# Notebook: substitutions in an 80-residue minibinder against a restriction-modification M subunit domain

A tryptophan and a tyrosine sit side by side near the end of this target chain, in a loop beside a helical surface. The aromatic pair offers flat, greasy faces, and the loop's backbone offers hydrogen-bonding groups. A binder here has to satisfy both.

The target is the N-terminal domain-containing protein of a type I restriction-modification system subunit M, from Pseudomonadota; the sequence may be one domain of it. M subunits belong to bacterial systems that methylate DNA.

Target sequence: QDIVGKLWNLCNVLKDDGVTYHQYVTELTYLLFLKMADETGQEDQLADGCHWSDLLAQNALKRLEFYKVTLIRLGSPGSPLVKEIFANASSFIKKPATPSTSVTEMDKLDWYSA

Starting binder: NKEEIKAVIKFVFPLFLEQLIELMRKIFKAAPKGDDGDEDIEKEVKKYLKAKKDYPKVLKVLDELEDEEEKKKKKKKKDQ

Backbone model:
Amino acid sequence: QDIVGKLWNLCNVLKDDGVTYHQYVTELTYLLFLKMADETGQEDQLADGCHWSDLLAQNALKRLEFYKVTLIRLGSPGSPLVKEIFANASSFIKKPATPSTSVTEMDKLDWYSA
Amino acid sequence: NKEEIKAVIKFVFPLFLEQLIELMRKIFKAAPKGDDGDEDIEKEVKKYLKAKKDYPKVLKVLDELEDEEEKKKKKKKKDQ
């Protein structure tokens, strides 16, 4: 609950950069899916190199492009579950700081069990 | 009126996100035991995908209303 409020405040701070609430809520679902797959040990259902840990390992300046490529890969080959969830996935995020801030804040929390 | 729209967004965004998180939790709870992905997995994925489609649409309407109120402050009458 406080977790969602914290992400709300982040979205509000970034709104002037063209990231609106309807865009950000969609982007968060992709990030949350990767995070929960990591939390539950189910990342093997995602293609290699498309895991939460891979996203975290990126340099903050490169993380946005890595994320965009990851969405494309996950929407192409994969299990039926992953394919449906990432079908037509794309990102509207323009600034490298946005995914880096979101990812680091999300990594501090447990989303599956909380 | 812009402030009222912001208040509505501040109220609904967390609720939509909480619901999406709960639906996502149900998917991962159903998935780990192989692909006995029986109806439970498919049912949960359908619920999640519907919410993922619908909630941004509501937020988009609110975002557009906020933008319209900003423009009205600067120039012209509201539609009647």
């Amino acid at each position: 609950q406080d977790i969602v409020g914290k992400l709300w405040n982040l979205c509000n701070v970034l709104k002037d950069d063209g990231v609106t609430y309807h865009q950000y809520v969609t982007e968060l679902t992709y990030l949350l899916f990767l995070k929960m797959a990591d939390e539950t040990g189910q990342e093997d259902q995602l293609a290699d190199g498309c895991h939460w840990s891979d996203l975290l390992a990126q340099n903050a300046l490169k993380r946005l492009e890595f994320y965009k490529v990851t969405l494309i890969r996950l929407g192409s080959p994969g299990s039926p579950l992953v394919k449906e969830i990432f079908a037509n996935a794309s990102s509207f995020i323009k600034k490298p700081a946005t995914p880096s801030t979101s990812v680091t804040e999300m990594d501090k929390l447990d989303w599956y069990s909380a | 009126n812009k402030e009222e729209i912001k208040a509505v967004i501040k109220f609904v965004f967390p609720l939509f996100l909480e619901q999406l998180i709960e639906l996502m939790r149900k998917i991962f709870k159903a998935a780990p035991k192989g692909d006995d992905g029986d109806e439970d997995i498919e049912k949960e994925v359908k619920k999640y995908l519907k919410a993922k489609k619908d909630y941004p649409k509501v937020l988009k309407v609110l975002d557009e209303l906020e933008d319209e109120e900003e423009k009205k402050k600067k120039k012209k009458k509201k539609d009647q």

The loop pair is W111 and Y112. Around it lie the target's L32, F33 and M36, and further along come Y21, H22 and V25. The binder lays two helices across this surface. Helix 1 carries F13, M24, R25 and F28; helix 2 carries L59 and D63.

Everything below is computed, structures and outcomes alike: these are in silico predictions resting on a model's own view of the interface, not measurements. Each step is compared with the working design, the best so far.

## Step 1: F13Y and R25K

Both substitutions are in helix 1. F13 packs against the target's W8, C11 and V25. R25 lies against M36 and Y112, and its side chain hydrogen-bonds to the backbone of W111, Y112 and A114.

The F13Y, R25K variant, modelled in complex with the target, is seemingly a weaker binder. The working design stays as it was. Y13 keeps its contacts and adds the target's Y24, while K25 loses the hydrogen bond to W111. Lysine has fewer hydrogen-bonding groups than arginine, which may contribute.

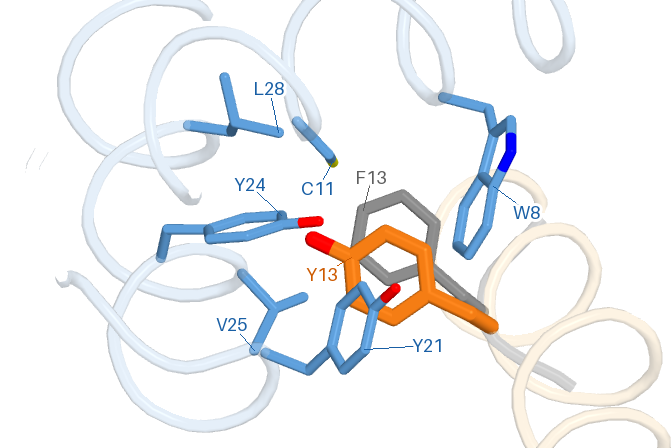
F13Y beside the target's W8, C11, Y24 and V25, with the old side chain gray, the new one orange and the target's residues blue. Throughout, dashed lines are the polar contacts of just the one model drawn; the text follows the consensus of the predictions, so the two can differ.

## Step 2: M24Y, R25F and K60L

M24 fills a greasy patch of the target made by T29, L32, F33 and M36. R25 holds the loop as before. K60, in helix 2, lies against H22.

The sequence containing M24Y, R25F and K60L is predicted to bind the target far more loosely, and it is not carried forward. The model finds no reliable placement for the new side chains. Phenylalanine cannot make R25's side-chain hydrogen bonds, a plausible part of the loss, but the three changes are not separated.

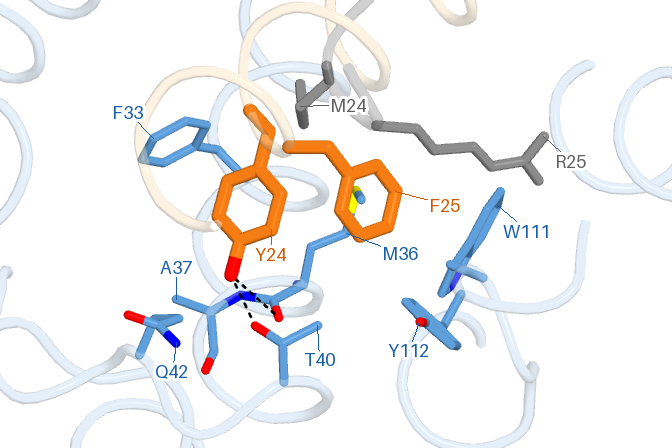
M24Y and R25F near the target's F33, M36, W111 and Y112.

## Step 3: I21L, K46R and P56I

I21 touches the target's L32 and W111. K46 has no steady partner. P56 packs against H22 and V25.

With I21L, K46R and P56I in place, the binder is predicted to outperform the working design. All three are carried forward. L21 now meets the target's I3 and L32 instead of L32 and W111, R46 grazes E84, and I56 keeps both of P56's contacts. Nearby, K52 trades Y30 for T26. These small shifts do not explain the gain, and no single substitution can claim it.

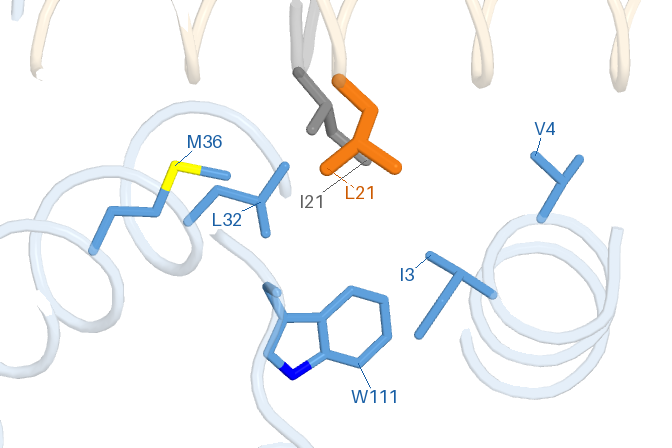
I21L near the target's I3, L32 and W111.

## Step 4: M24F and I41F

M24 still sits among the target's T29, L32, F33 and M36. I41, at the start of helix 2, makes only light contact with L81.

M24F with I41F weakens predicted binding, so neither is kept. The contacts do not show why: F24 reaches the same four target residues, F41 packs more firmly against L81, and F28 gains T40, while P14 gives up W8. A stiff ring may suit the patch less well than flexible methionine, though I41F could equally be at fault.

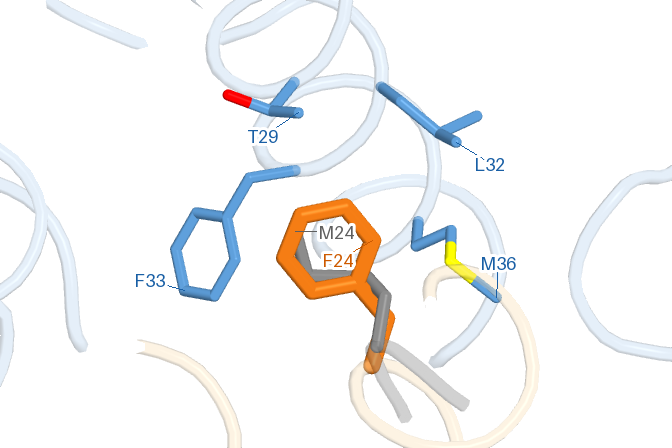
M24F among the target's T29, L32, F33 and M36.

## Step 5: L17Q and P32M

L17 packs against the target's L7 and Y24. P32, near the end of helix 1, has no steady contact.

According to the prediction, L17Q and P32M together make the binder better at holding the target. Both join the working design. Q17 keeps L7 and Y24 and adds a hydrogen bond to Y24. M32 now covers T40, Q42 and Y112, F28 gains T40, and A31 gains Q42. In exchange, K10 loses W8, E18 loses V4 and L21 loses L32. The new greasy contact from M32 and the new hydrogen bond from Q17 are both likely contributors, but they are not tested apart.

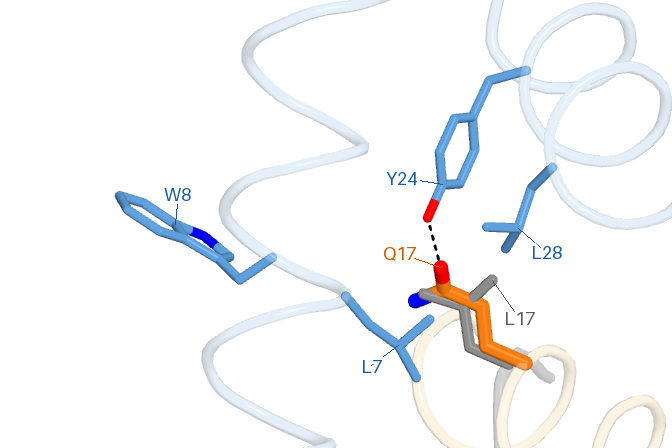
L17Q beside the target's L7 and Y24.

## Step 6: F13M and E66D

F13 now packs against the target's C11, Y21, Y24 and V25. E66, far along helix 2, just grazes Y21.

The F13M, E66D variant, modelled in complex with the target, is seemingly no different as a binder. It is not carried forward. M13 keeps only Y21, and D66 lightly meets K15 and Y21. Q17 loses its packing on L7 and Y24, while K52 gains T26 and Y55 gains V25. Those gains may offset the losses, but the contacts alone do not settle it.

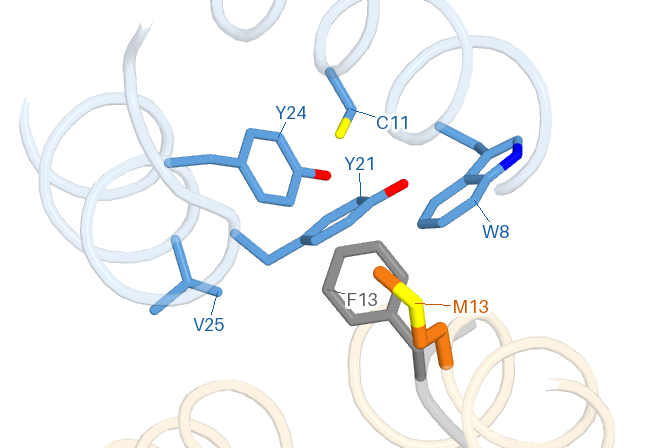
F13M near the target's C11, Y21, Y24 and V25.

## Step 7: I27V, K29R and L59A

I27 has no steady target contact, and K29 only brushes Y112. L59 packs against the target's Y21, H22 and V25.

The sequence containing I27V, K29R and L59A is predicted to bind the target more loosely, and the working design stands. V27 grazes L81 and R29 packs against Y112, but A59 no longer reaches V25. F13 also loses C11, M32 loses Y112 and I56 loses H22. Alanine's smaller side chain probably covers less of the greasy surface, although the trio is not separated.

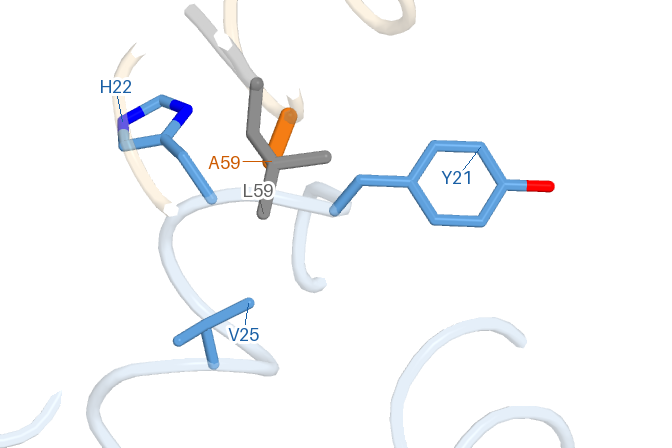
L59A beside the target's Y21, H22 and V25.

## Step 8: E66D and K76L

E66 grazes the target's Y21. K76, near the binder's C-terminus, touches nothing steadily.

With E66D and K76L in place, the binder is predicted to underperform the working design, which stays unchanged. D66 again skims K15 and Y21, and L76 has no partner. The contacts leave the drop unexplained. E66D also appears in step 6, where the pair breaks even, so K76L draws suspicion without being proven responsible.

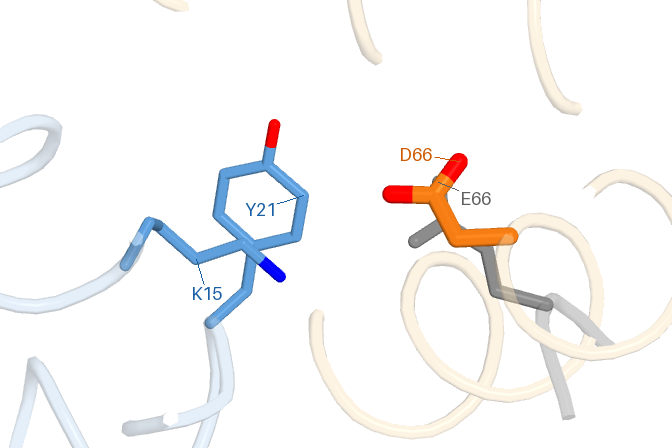
E66D near the target's K15 and Y21.

## Step 9: E42Y, I56F and K60E

E42 has no steady partner. I56 and K60 both rest against the target's H22.

E42Y, I56F and K60E together weaken predicted binding by a large margin, and none is kept. Y42 finds L81 and F56 keeps H22, but E60 loses H22. There are gains at E18 with V4, L20 with V25 and L21 with I3; M24 loses L32, and F28 and A31 both lose Q42. Reversing the charge at 60 may be harmful, but it is one change of three.

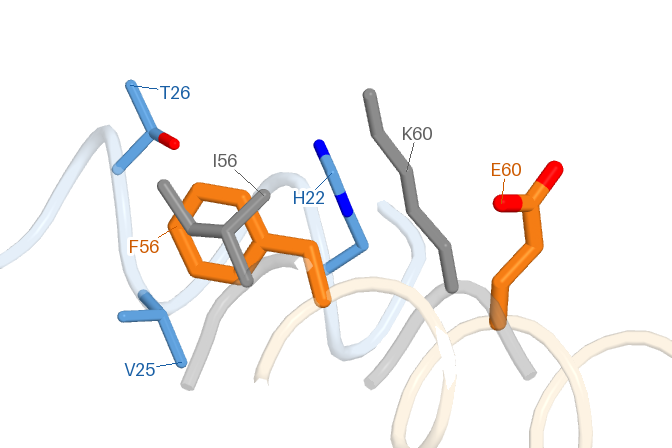
I56F and K60E near the target's H22, V25 and T26.

## Step 10: R25K and A31R

R25 still packs against M36 and Y112 and hydrogen-bonds to the backbone of W111, Y112 and A114. A31 sits against the target's Q42.

According to the prediction, R25K with A31R makes the binder worse at holding the target. Neither is carried forward. K25 keeps its packing but only the A114 hydrogen bond. R31 hydrogen-bonds to Q42, packs against Q42 and Q45, and forms a salt bridge with D44. F28's backbone gains a hydrogen bond to Q42 and K29 gains Y112, yet F28 loses T40, I41 loses L81 and V45 loses I85. The new polar contacts apparently do not repay these losses.

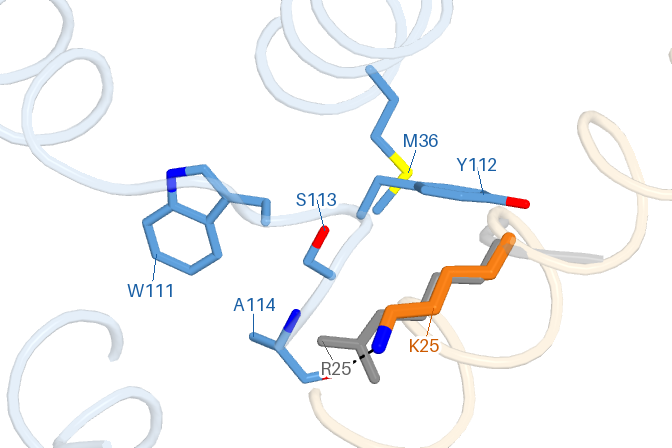
R25K at the target's M36, W111, Y112 and A114.

## Step 11: F13T, F28L and I56H

F13 packs against C11, Y21, Y24 and V25. F28 covers the target's F33, M36, A37, T40, Q42 and Y112. I56 rests on H22.

The F13T, F28L, I56H variant, modelled in complex with the target, is seemingly a much weaker binder. The working design is retained. The model cannot place the new side chains dependably, so no new contacts can be read. Two aromatic rings disappear at once, a likely cost, but the share of each substitution is unknown.

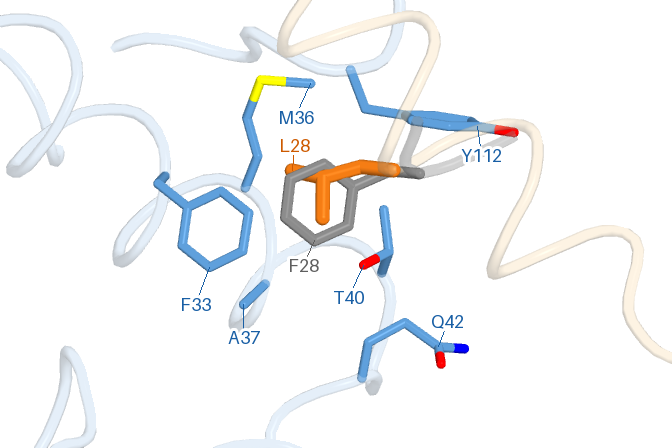
F28L near the target's F33, M36, Q42 and Y112.

## Step 12: R25H, F28Y and I41F

R25 and F28 hold the contacts already described, and I41 packs against the target's L81.

The sequence containing R25H, F28Y and I41F is predicted to bind the target far more loosely, and it is set aside. H25 keeps only A114. Y28 retains M36, T40 and Y112 but loses F33, A37 and Q42, while F41 stays on L81. I27 and Y48 gain F33, and V45 gains L81. Histidine is shorter than arginine and probably cannot replace its hold on the loop, though F28Y also costs contacts.

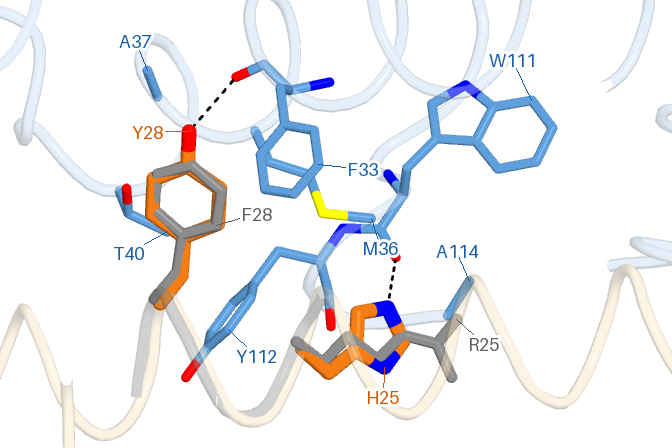
F28Y and R25H near the target's F33, M36, Y112 and A114.

## Step 13: F13M and R25M

The same F13 and R25 positions change together, from the same contacts.

With F13M and R25M in place, the binder is predicted to underperform the working design by a wide margin. Neither is kept. M13 touches only W8. M25 still packs against M36 and Y112 but makes no hydrogen bonds to the loop. Q17 loses Y24 entirely and M32 loses Y112, despite gains at E18 with V4, K29 with Y112 and an E66 salt bridge to K15. F13M breaks even in step 6 beside E66D, so the loss of R25's polar group is the likelier culprit, not an isolated one.

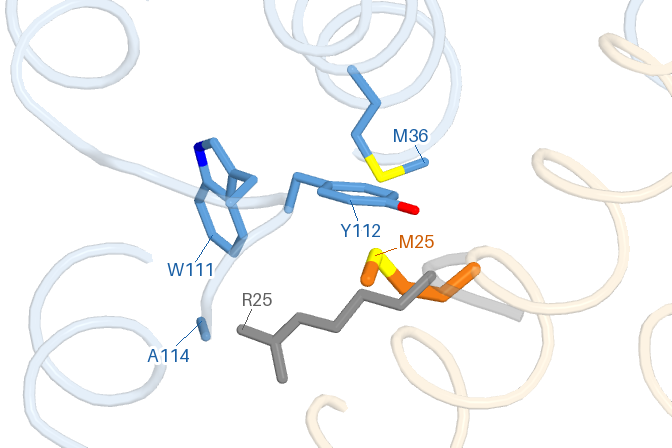
R25M facing the target's M36, W111, Y112 and A114.

## Step 14: E18A and V45I

E18 grazes the target's V4. V45, in helix 2, packs against I85.

E18A with V45I greatly weakens predicted binding, and the working design holds. A18 has no steady contact, and I45 moves from I85 to L81. Changes this modest do not account for so large a drop.

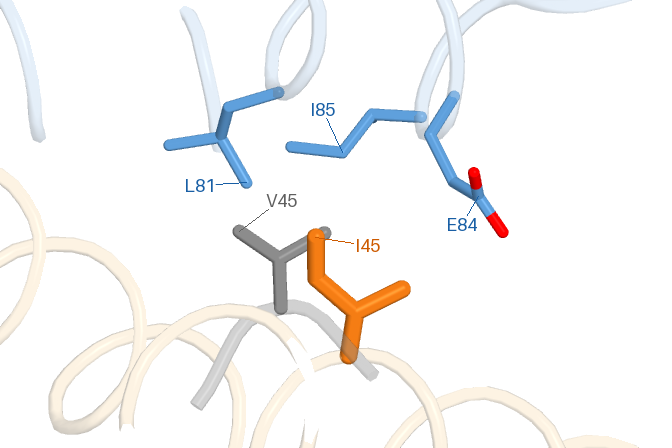
V45I near the target's L81, E84 and I85.

## Step 15: K52N, I56Q and D63Q

K52 hydrogen-bonds to the target's T29, and I56 rests on H22. D63 packs against T20 and Y21, hydrogen-bonds to T20 and H22, and also bonds to the backbone of Y21 and H22.

According to the prediction, K52N, I56Q and D63Q make the binder far worse at holding the target. None is carried forward. No dependable placement emerges for the new side chains. Glutamine lacks aspartate's negative charge, which may matter at so polar a spot, but three contact positions change together.

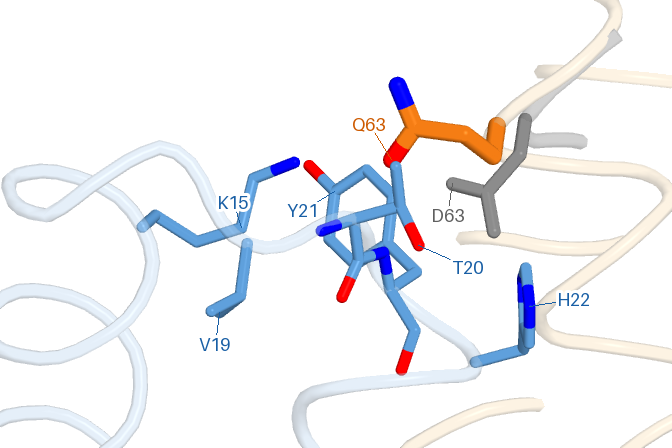
D63Q, laid onto the earlier design's pose, near the target's T20, Y21 and H22.

## Step 16: M32Y and E66V

M32 covers the target's T40, Q42 and Y112. E66 grazes Y21.

The M32Y, E66V variant, modelled in complex with the target, is seemingly a much weaker binder, and it is dropped. Y32 merely skims Q42, and V66 touches nothing steadily. Q17 loses Y24 and A31 loses Q42, while I9 gains Y21, K10 gains W8 and E18 gains V4. Tyrosine's bulkier, stiffer side chain may not settle where methionine does.

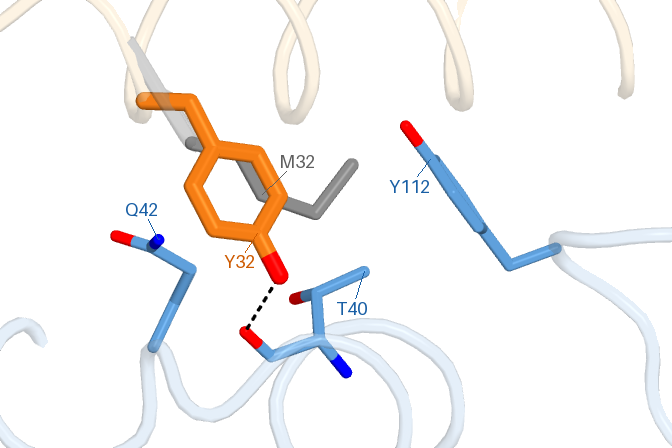
M32Y near the target's T40, Q42 and Y112.

## Step 17: A31E and K60P

A31 packs against the target's Q42, and K60 against H22.

The sequence containing A31E and K60P is predicted to bind the target far more loosely, so both are rejected. Neither new side chain gets a trustworthy position. Proline tends to disrupt helices, and position 60 lies within one, so K60P is a reasonable suspect; A31E is not cleared.

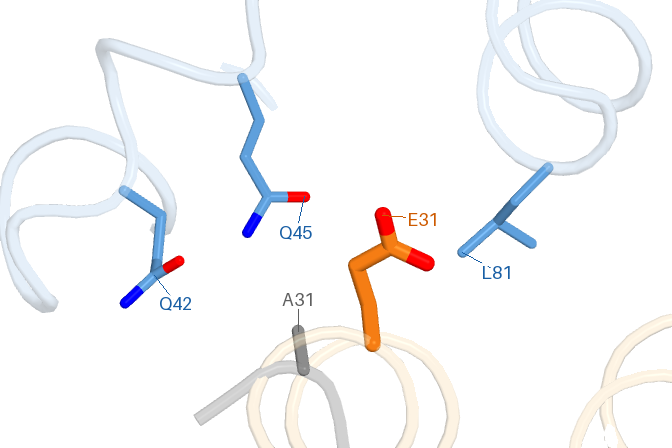
A31E near the target's Q42, Q45 and L81.

## Step 18: K52L, K60R and E66L

K52 hydrogen-bonds to T29, K60 lies against H22, and E66 grazes Y21, all on the target.

With K52L, K60R and E66L in place, the binder is predicted to fall far short of the working design, which is kept. The modelled placement is again unreliable. Leucine cannot supply K52's side-chain hydrogen bond, one possible cause among three.

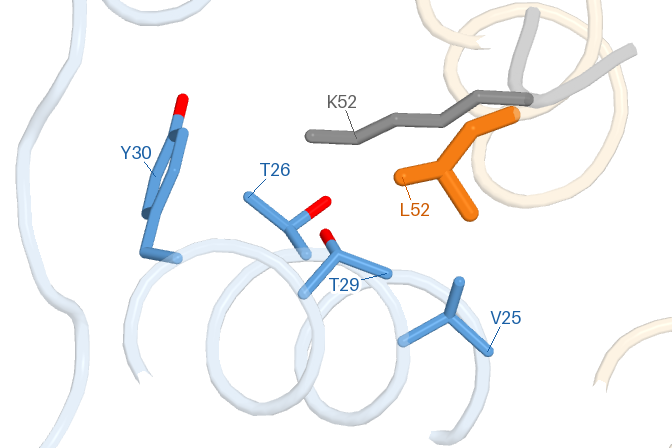
K52L, laid onto the earlier design's pose, near the target's V25, T26, T29 and Y30.

## Step 19: I56T, L62A and D63M

I56 rests on H22 and L62 on the target's Y21. D63 makes its hydrogen bonds around T20, Y21 and H22.

I56T, L62A and D63M together weaken predicted binding severely, and none is kept. T56 touches H22 and V25, A62 reaches nothing, and M63 keeps only Y21. F13 loses Y21 and Y24, and Q17 loses its hydrogen bond to Y24, despite gains at E18 with V4, K52 with T29 and Y55 with V25. Methionine cannot replace aspartate's hydrogen bonds, a likely part of the loss.

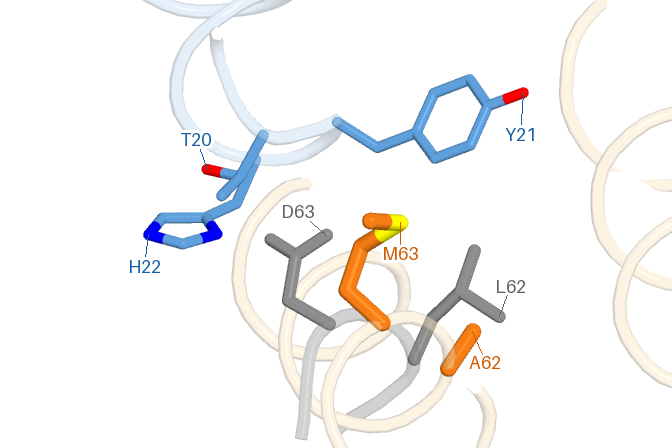
D63M and L62A near the target's T20, Y21 and H22.

## The best design

The overall best is the design reached at step 5. It carries I21L, K46R, P56I, L17Q and P32M, and is predicted to bind better than the starting binder.

Final binder: NKEEIKAVIKFVFPLFQEQLLELMRKIFKAAMKGDDGDEDIEKEVRKYLKAKKDYIKVLKVLDELEDEEEKKKKKKKKDQ

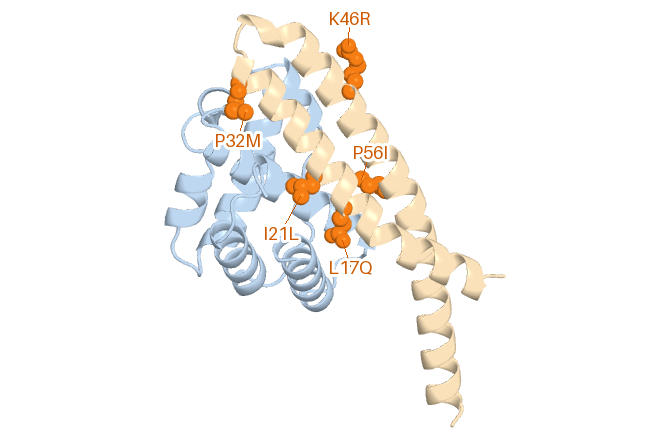
The whole final complex, with the target pale blue, the binder pale orange and the side chains that differ from the start shown as orange spheres.

## What this target wants from a binder

The predictions favor a greasy helix 1 with one well-placed charge. At 24, flexible methionine suits the T29, L32, F33 and M36 patch; both aromatic replacements sit in weaker variants. At 28, phenylalanine spans F33 to Y112, and leucine and tyrosine both appear in much weaker combinations. Position 13 looks more forgiving, since methionine breaks even once, but tyrosine and threonine come with losses.

R25 is the clearest polar anchor. Lysine, phenylalanine, histidine and methionine all accompany weaker predictions, so the advice is to keep arginine against the W111 to A114 loop. At 32, methionine arrives with a gain and tyrosine with a large loss. Glutamine at 17 keeps its greasy contacts and adds a hydrogen bond to Y24.

On helix 2, the predictions favor aspartate at 63, where the target's T20, Y21 and H22 accept a small acidic side chain, and leucine at 59 and 62 for greasy cover. Isoleucine at 56 and lysine at 60 are best left alone, as every replacement tried in the working design coincides with a large loss.

Avoid trading R25 or D63 for side chains that cannot keep their hydrogen bonds, and avoid assuming that extra contacts mean a tighter predicted grip. Most substitutions were tried in company, so these are leanings to test one at a time, not settled rules.